# Ranking mutants of a minibinder against a GCN5-like N-acetyltransferase

The target, a GCN5-like N-acetyltransferase from Eubacteriales: MLLKITELVDENSKKLMDIYRESNIDNIKHFYPKITDMEIGRRKVEKDYVNYLKNDFLTDSDRCCYVWEENGIWVSALRFYKIKDKLYYLEALETHPDYRKKGFAEKLICGVIDKLKSDGDFEIKSYTGKKNIASQMTHEKCGFKRIEERVFNYSINEYVENVINYIYSYEAH

The starting binder, 81 residues long: SDELTEEDKEVIAELVENEEAVEFYKQFSVLMKKFQASNNWLPSKDRKKLKKIYKKFQKRFGATDKQTDFFFEEMMKLEEQ

The site had a helical side with target His30, Phe31, Tyr52 and Asp56, strands bearing target Arg79 and Tyr127, and a target loop where Ile156 lay among Arg150, Glu158 and Glu161. The binder met it with helices 2, 3 and 4 and the loop following helix 2.

All structures and changes in binding described here were predicted, not measured. Each mutant was built on the best design so far, the incumbent, and compared with it.

## M32D/L42V

Binder Met32, in helix 2, lay against target Ile156 and Glu158, while Leu42, in the binder's loop, touched target Phe31. The mutant ranked lower than the start and could not be placed reliably on the target. An aspartate beside target Glu158 may have traded packing for repulsion, although the shorter valine could also have contributed.

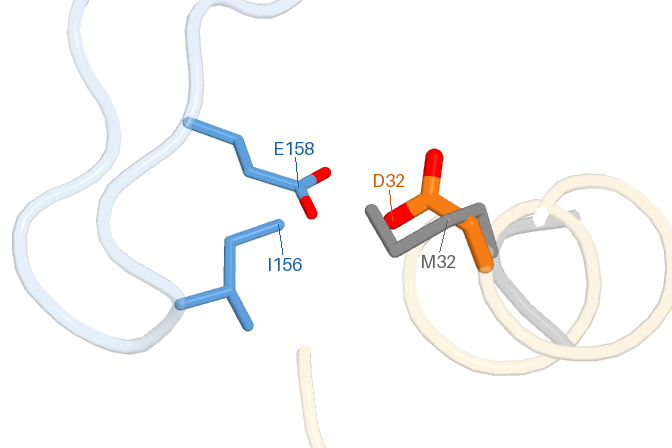
M32D beside target Ile156 and Glu158, with the old side chain gray, the new one orange and target residues blue. Each close-up shows one of several predicted models, with close polar atoms joined by dashes; only those that persist from model to model count as bonds in the text.

## S38G/S44K

Binder Ser38, at the end of helix 2, rested on target Phe31, and Ser44, in helix 3, grazed target Asn51. The pair was predicted to be strongly beneficial and became the incumbent.

The backbone of Gly38 hydrogen-bonded to target Asn27, whereas Lys44 only brushed target Asp56. Binder Asn39 gained a hydrogen bond to target Ser23, and binder Arg47 and Leu50 reached target Ile156. Removing a side chain may have let the binder settle closer, but neither mutation was tested alone.

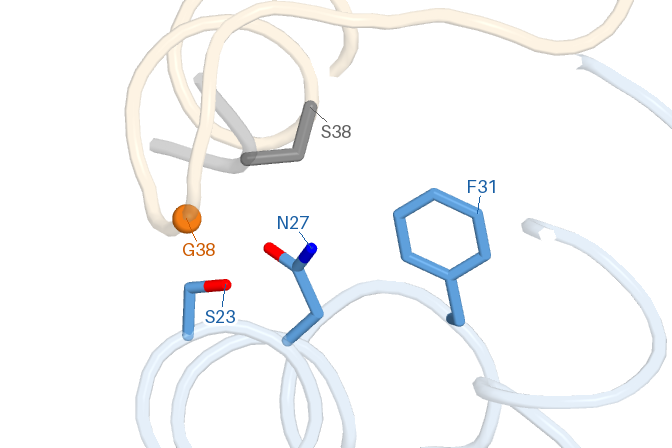
S38G with target Ser23, Asn27 and Phe31.

## K34Y/N40E

Binder Lys34, in helix 2, leaned on target His30 and Phe31. In the binder's loop, Asn40 touched target Tyr127 and made a backbone hydrogen bond to target Arg79. The mutant was far inferior by the score and had no dependable binding mode. A bulky ring at 34 or a partly buried charge at 40 might have been responsible.

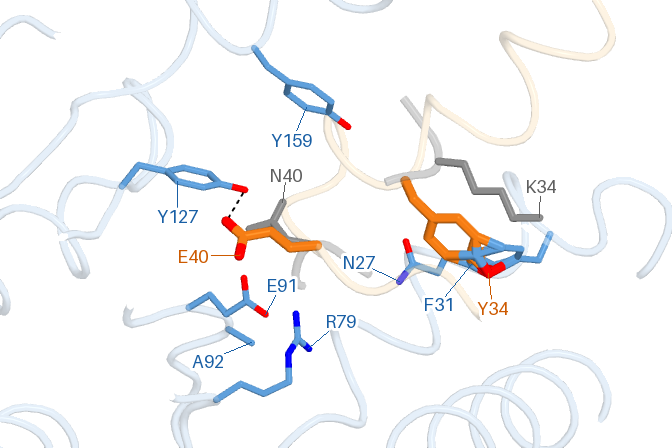
K34Y/N40E with target Phe31, Arg79, Glu91 and Tyr127.

## F35W/A37Q

In binder helix 2, Phe35 packed against target Asn153 and Ile156, and Ala37 sat by target His30. These mutations were expected to hurt. Trp35 kept both partners and Gln37 hydrogen-bonded to target His30, but binder Asn39 lost its bond to target Ser23 and binder Met32 left target Glu158. The larger side chains probably shifted the helix at their neighbors' expense.

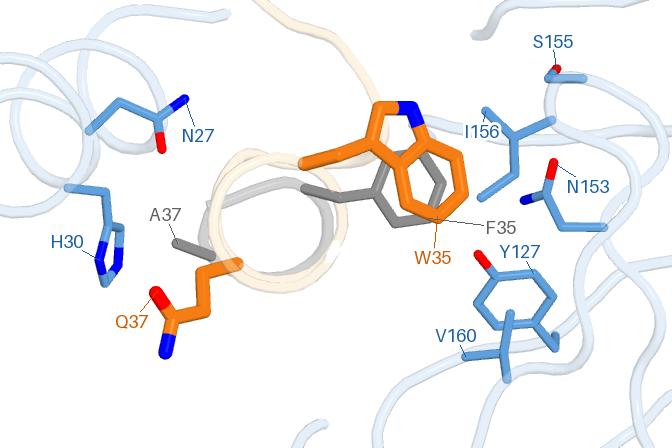
F35W/A37Q with target His30, Asn153 and Ile156.

## F28D/K34E

Binder Phe28, also in helix 2, contacted target Glu158, and Lys34 lay across target His30 and Phe31. The mutant ranked far lower, and its position on the target was uncertain. Repulsion between Asp28 and target Glu158 was a plausible cause, with the charge reversal at 34 possibly adding to it.

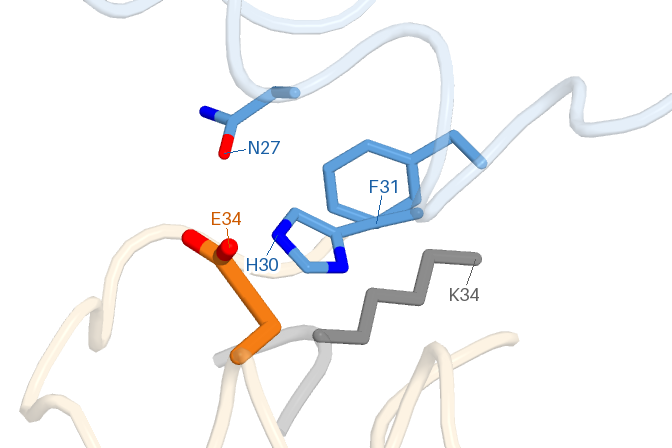
K34E with target Asn27, His30 and Phe31.

## F35W/Q36I

Binder Phe35 met target Asn153 and Ile156, and its neighbor Gln36 touched target Val160. The combination was predicted to be strongly deleterious. Trp35 now also reached target Val160, but Ile36 found no lasting partner, and binder Phe28 and Leu50 both left target Glu158. Again, the larger ring may have displaced nearby packing.

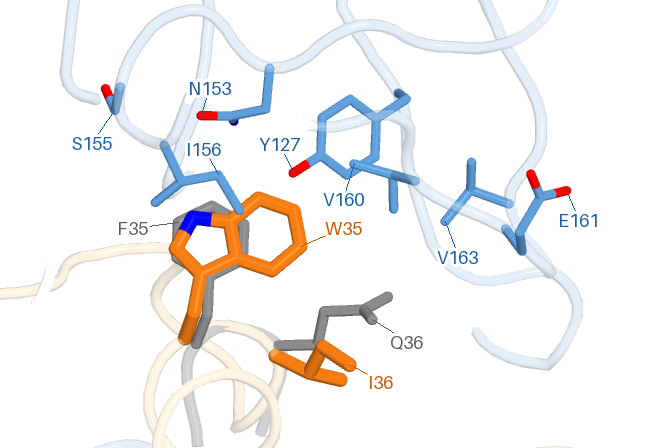
F35W/Q36I with target Asn153, Ile156 and Val160.

## F35V/E73F

Binder Glu73, in helix 4, formed a salt bridge with target Arg150 near target Glu161, while Phe35 covered target Asn153 and Ile156. The mutant was inferior by the score. Val35 reached only target Ile156, and Phe73 kept both neighbors without the salt bridge. A new bridge from binder Asp2 to target Arg150 apparently did not compensate.

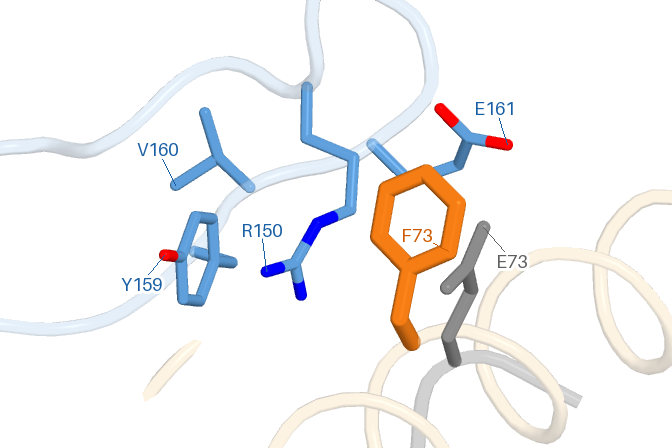
E73F with target Arg150 and Glu161.

## F28R/M76A

Binder Phe28 lay against target Glu158, and Met76, in helix 4, against target Glu161. The mutant ranked higher and became the incumbent, carrying S38G/S44K with it.

Arg28 formed salt bridges with both glutamates and hydrogen-bonded to the backbone of target Tyr159, while Ala76 still touched target Glu161. A long, positive hydrogen-bond donor probably suited this acidic loop better than a nonpolar ring, though M76A may have shared in the gain.

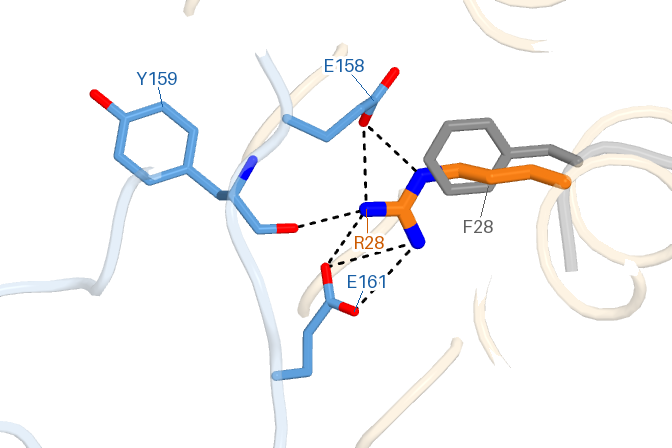
F28R with target Glu158, Tyr159 and Glu161.

## F35L/A76E

Binder Phe35 still rested on target Asn153 and Ile156, and Ala76 on target Glu161. The pair was expected to hurt considerably. Leu35 retained only target Ile156, Glu76 made no stable contact, and binder Arg28 lost its links to target Tyr159 and Glu161. An added acid may have pushed that loop away while the leucine filled less space.

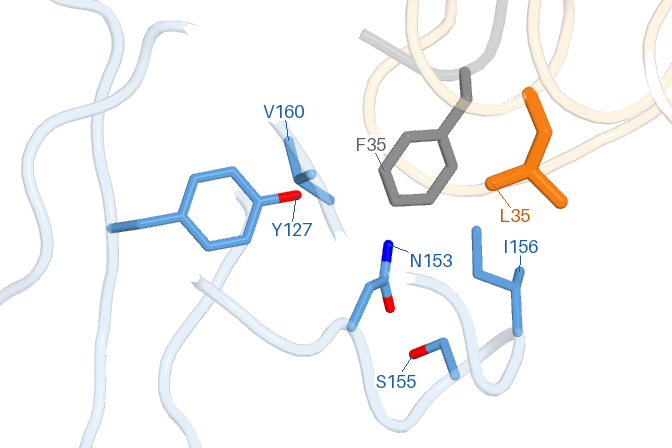
F35L with target Asn153 and Ile156.

## L50A/Y54E

In binder helix 3, Leu50 contacted target Ile156 and Glu158, and Tyr54 just reached the latter. The mutant ranked far below the incumbent. Ala50 lost touch with the target, Glu54 sat near the like charge of target Glu158, and binder Met32 came off target Ile156. Lost hydrophobic cover and repulsion were both likely factors.

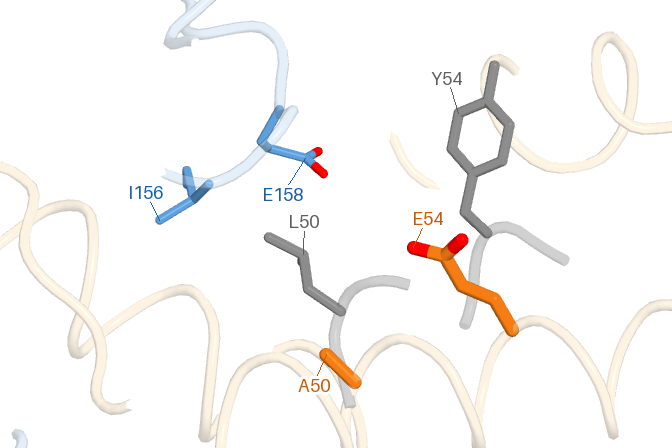
L50A/Y54E with target Ile156 and Glu158.

## F35E/D69Y

Binder Asp69, in helix 4, touched target Tyr159, and Phe35 sat on target Asn153 and Ile156. By the score, this mutant was greatly inferior. Yet Glu35 hydrogen-bonded to target Tyr127 and Asn153, and Tyr69 spread over target Arg150, Tyr159 and Glu161. The cost of burying a carboxylate, with the lost salt bridge from binder Glu73 to target Arg150, may have outweighed these additions.

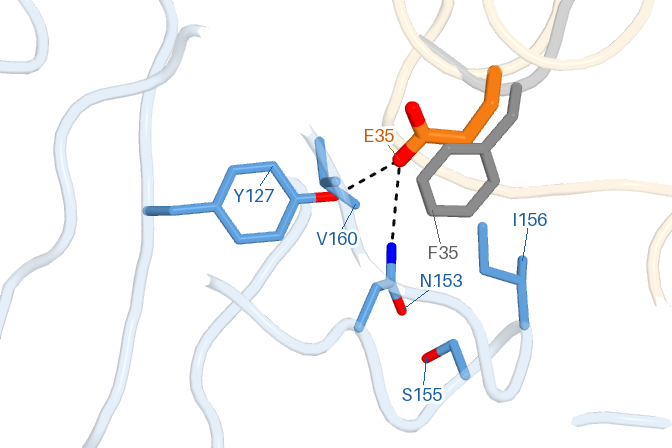
F35E with target Tyr127, Asn153 and Ile156.

## K34E/F70D

Binder Lys34 bordered target His30 and Phe31, and Phe70, in helix 4, lay against target Arg150. The change was predicted to be deleterious. Glu34 kept both partners and Asp70 gained a salt bridge to target Arg150, so the contacts did not explain the result. That K34E allowed a defined complex here suggested that F28D had been the more disruptive half of F28D/K34E, although the backgrounds differed.

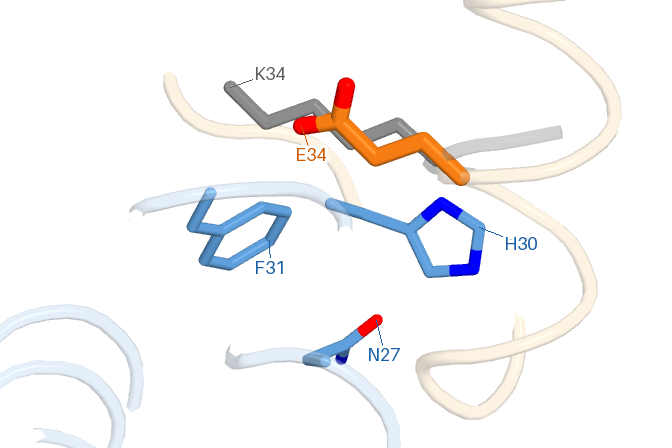
K34E beside target Asn27, His30 and Phe31.

## F35P/E80N

Binder Phe35 faced target Asn153 and Ile156, and Glu80, late in helix 4, touched target Asn162. The mutant ranked much lower, and no trustworthy complex emerged. Proline lacks the backbone hydrogen-bond donor a helix uses, so it may have distorted helix 2. The role of E80N remained unresolved.

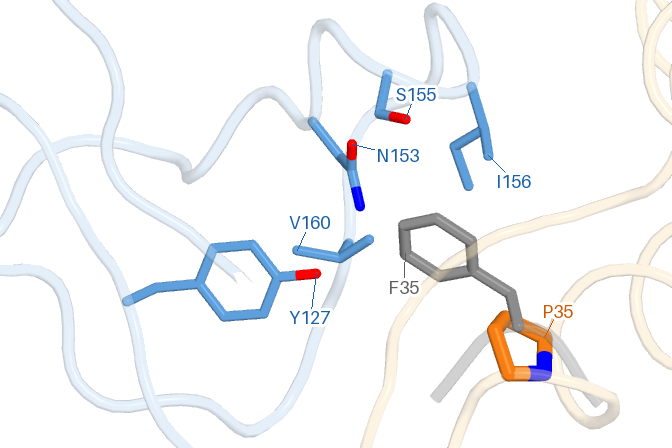
F35P with target Asn153 and Ile156.

## N39W/L50N

Asn39, in the binder's loop, hydrogen-bonded to target Ser23, touched target Ala92 and held target Arg79 through its backbone. Binder Leu50 covered target Ile156 and Glu158. These mutations were expected to hurt badly.

Trp39 kept the same neighbors but lost the hydrogen bond to the serine. Asn50 hydrogen-bonded to target Glu158 and left the isoleucine. Each position had seemingly received the wrong chemistry: bulk at a polar contact, and polarity at a hydrophobic one.

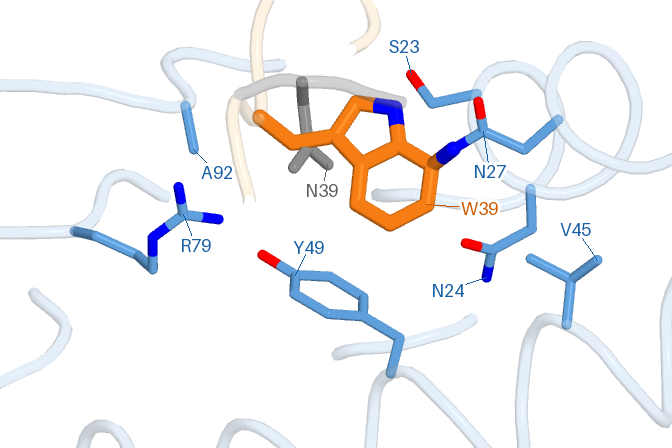
N39W with target Ser23, Arg79 and Ala92.

## A37L/R47L

Binder Ala37 lightly touched target Ser23, Asp26, Asn27 and His30. Arg47, in binder helix 3, paired with target Asp56 and lay along target Ile156. The mutant was markedly inferior by the score. Leu37 packed against target His30, which binder Lys34 lost, and Leu47 scarcely reached target Asp56. The missing salt bridge probably mattered, perhaps along with crowding at 37.

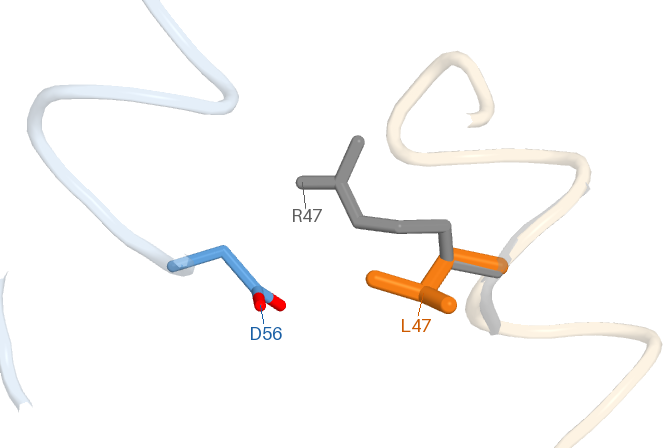
R47L near target Asp56, with the old binder laid onto the new pose.

## R28S/N40Y

Binder Arg28 engaged target Glu158, Tyr159 and Glu161, while Asn40 met target Arg79 and Tyr127. The pair was predicted to be highly deleterious. Ser28 had no persistent partner, whereas Tyr40 kept the old contacts and added target Val160 and Val163. The extra packing apparently could not replace the arginine's salt bridges, though the tyrosine may have carried its own cost.

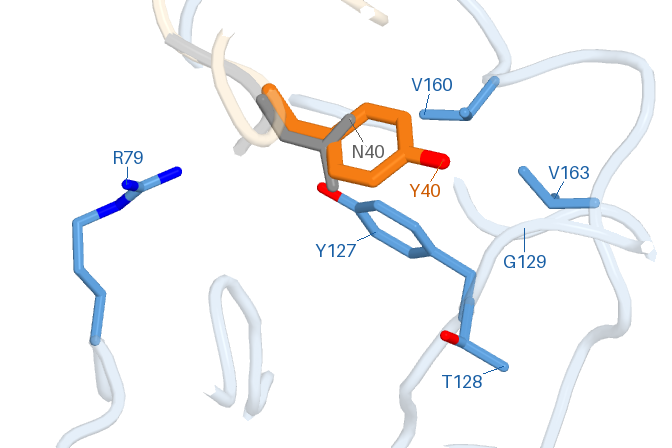
N40Y with target Arg79, Tyr127, Val160 and Val163.

## F28R/S38G/S44K/M76A

The best design combined S38G/S44K with F28R/M76A. It ranked far higher than the start, and its interface was predicted with confidence.

Its sequence: SDELTEEDKEVIAELVENEEAVEFYKQRSVLMKKFQAGNNWLPKKDRKKLKKIYKKFQKRFGATDKQTDFFFEEMAKLEEQ

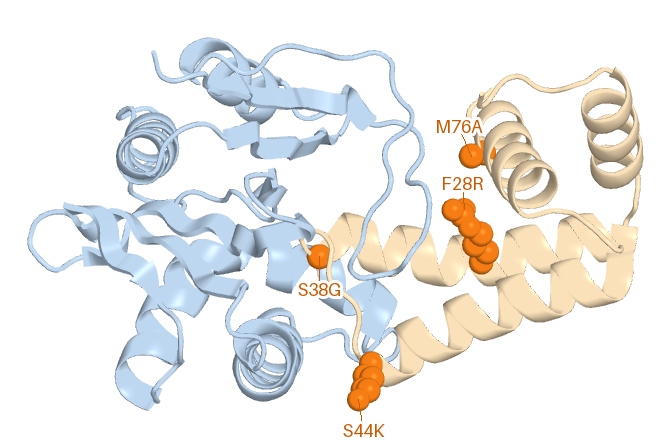
The whole final complex, with the target pale blue, the binder pale orange and side chains that differ from the start as orange spheres.

## What this target wants from a binder

The predictions favored arginine at binder position 28, facing target Glu158 and Glu161, and glycine at 38, close to target Asn27. These arrived with binder Ala76 and Lys44 respectively, so the credit belonged to the pairs. Around target Ile156, the preferred design kept hydrophobic binder Met32, Phe35 and Leu50. Every mutant that replaced Phe35 ranked lower, although each carried a second mutation.

In the binder's loop, the favored arrangement had compact, polar Asn39 and Asn40 by target Arg79, and aromatic Trp41, which was never varied, against target Phe31, Tyr49 and Tyr52. Salt bridges joined binder Arg47 to target Asp56 and binder Glu73 to target Arg150.

The predictions disfavored mutants that added acids near target Glu158 and Glu161, enlarged binder positions 37, 39 or 40, or put proline in helix 2. They also advised against gaining a new contact at the price of existing packing or salt bridges.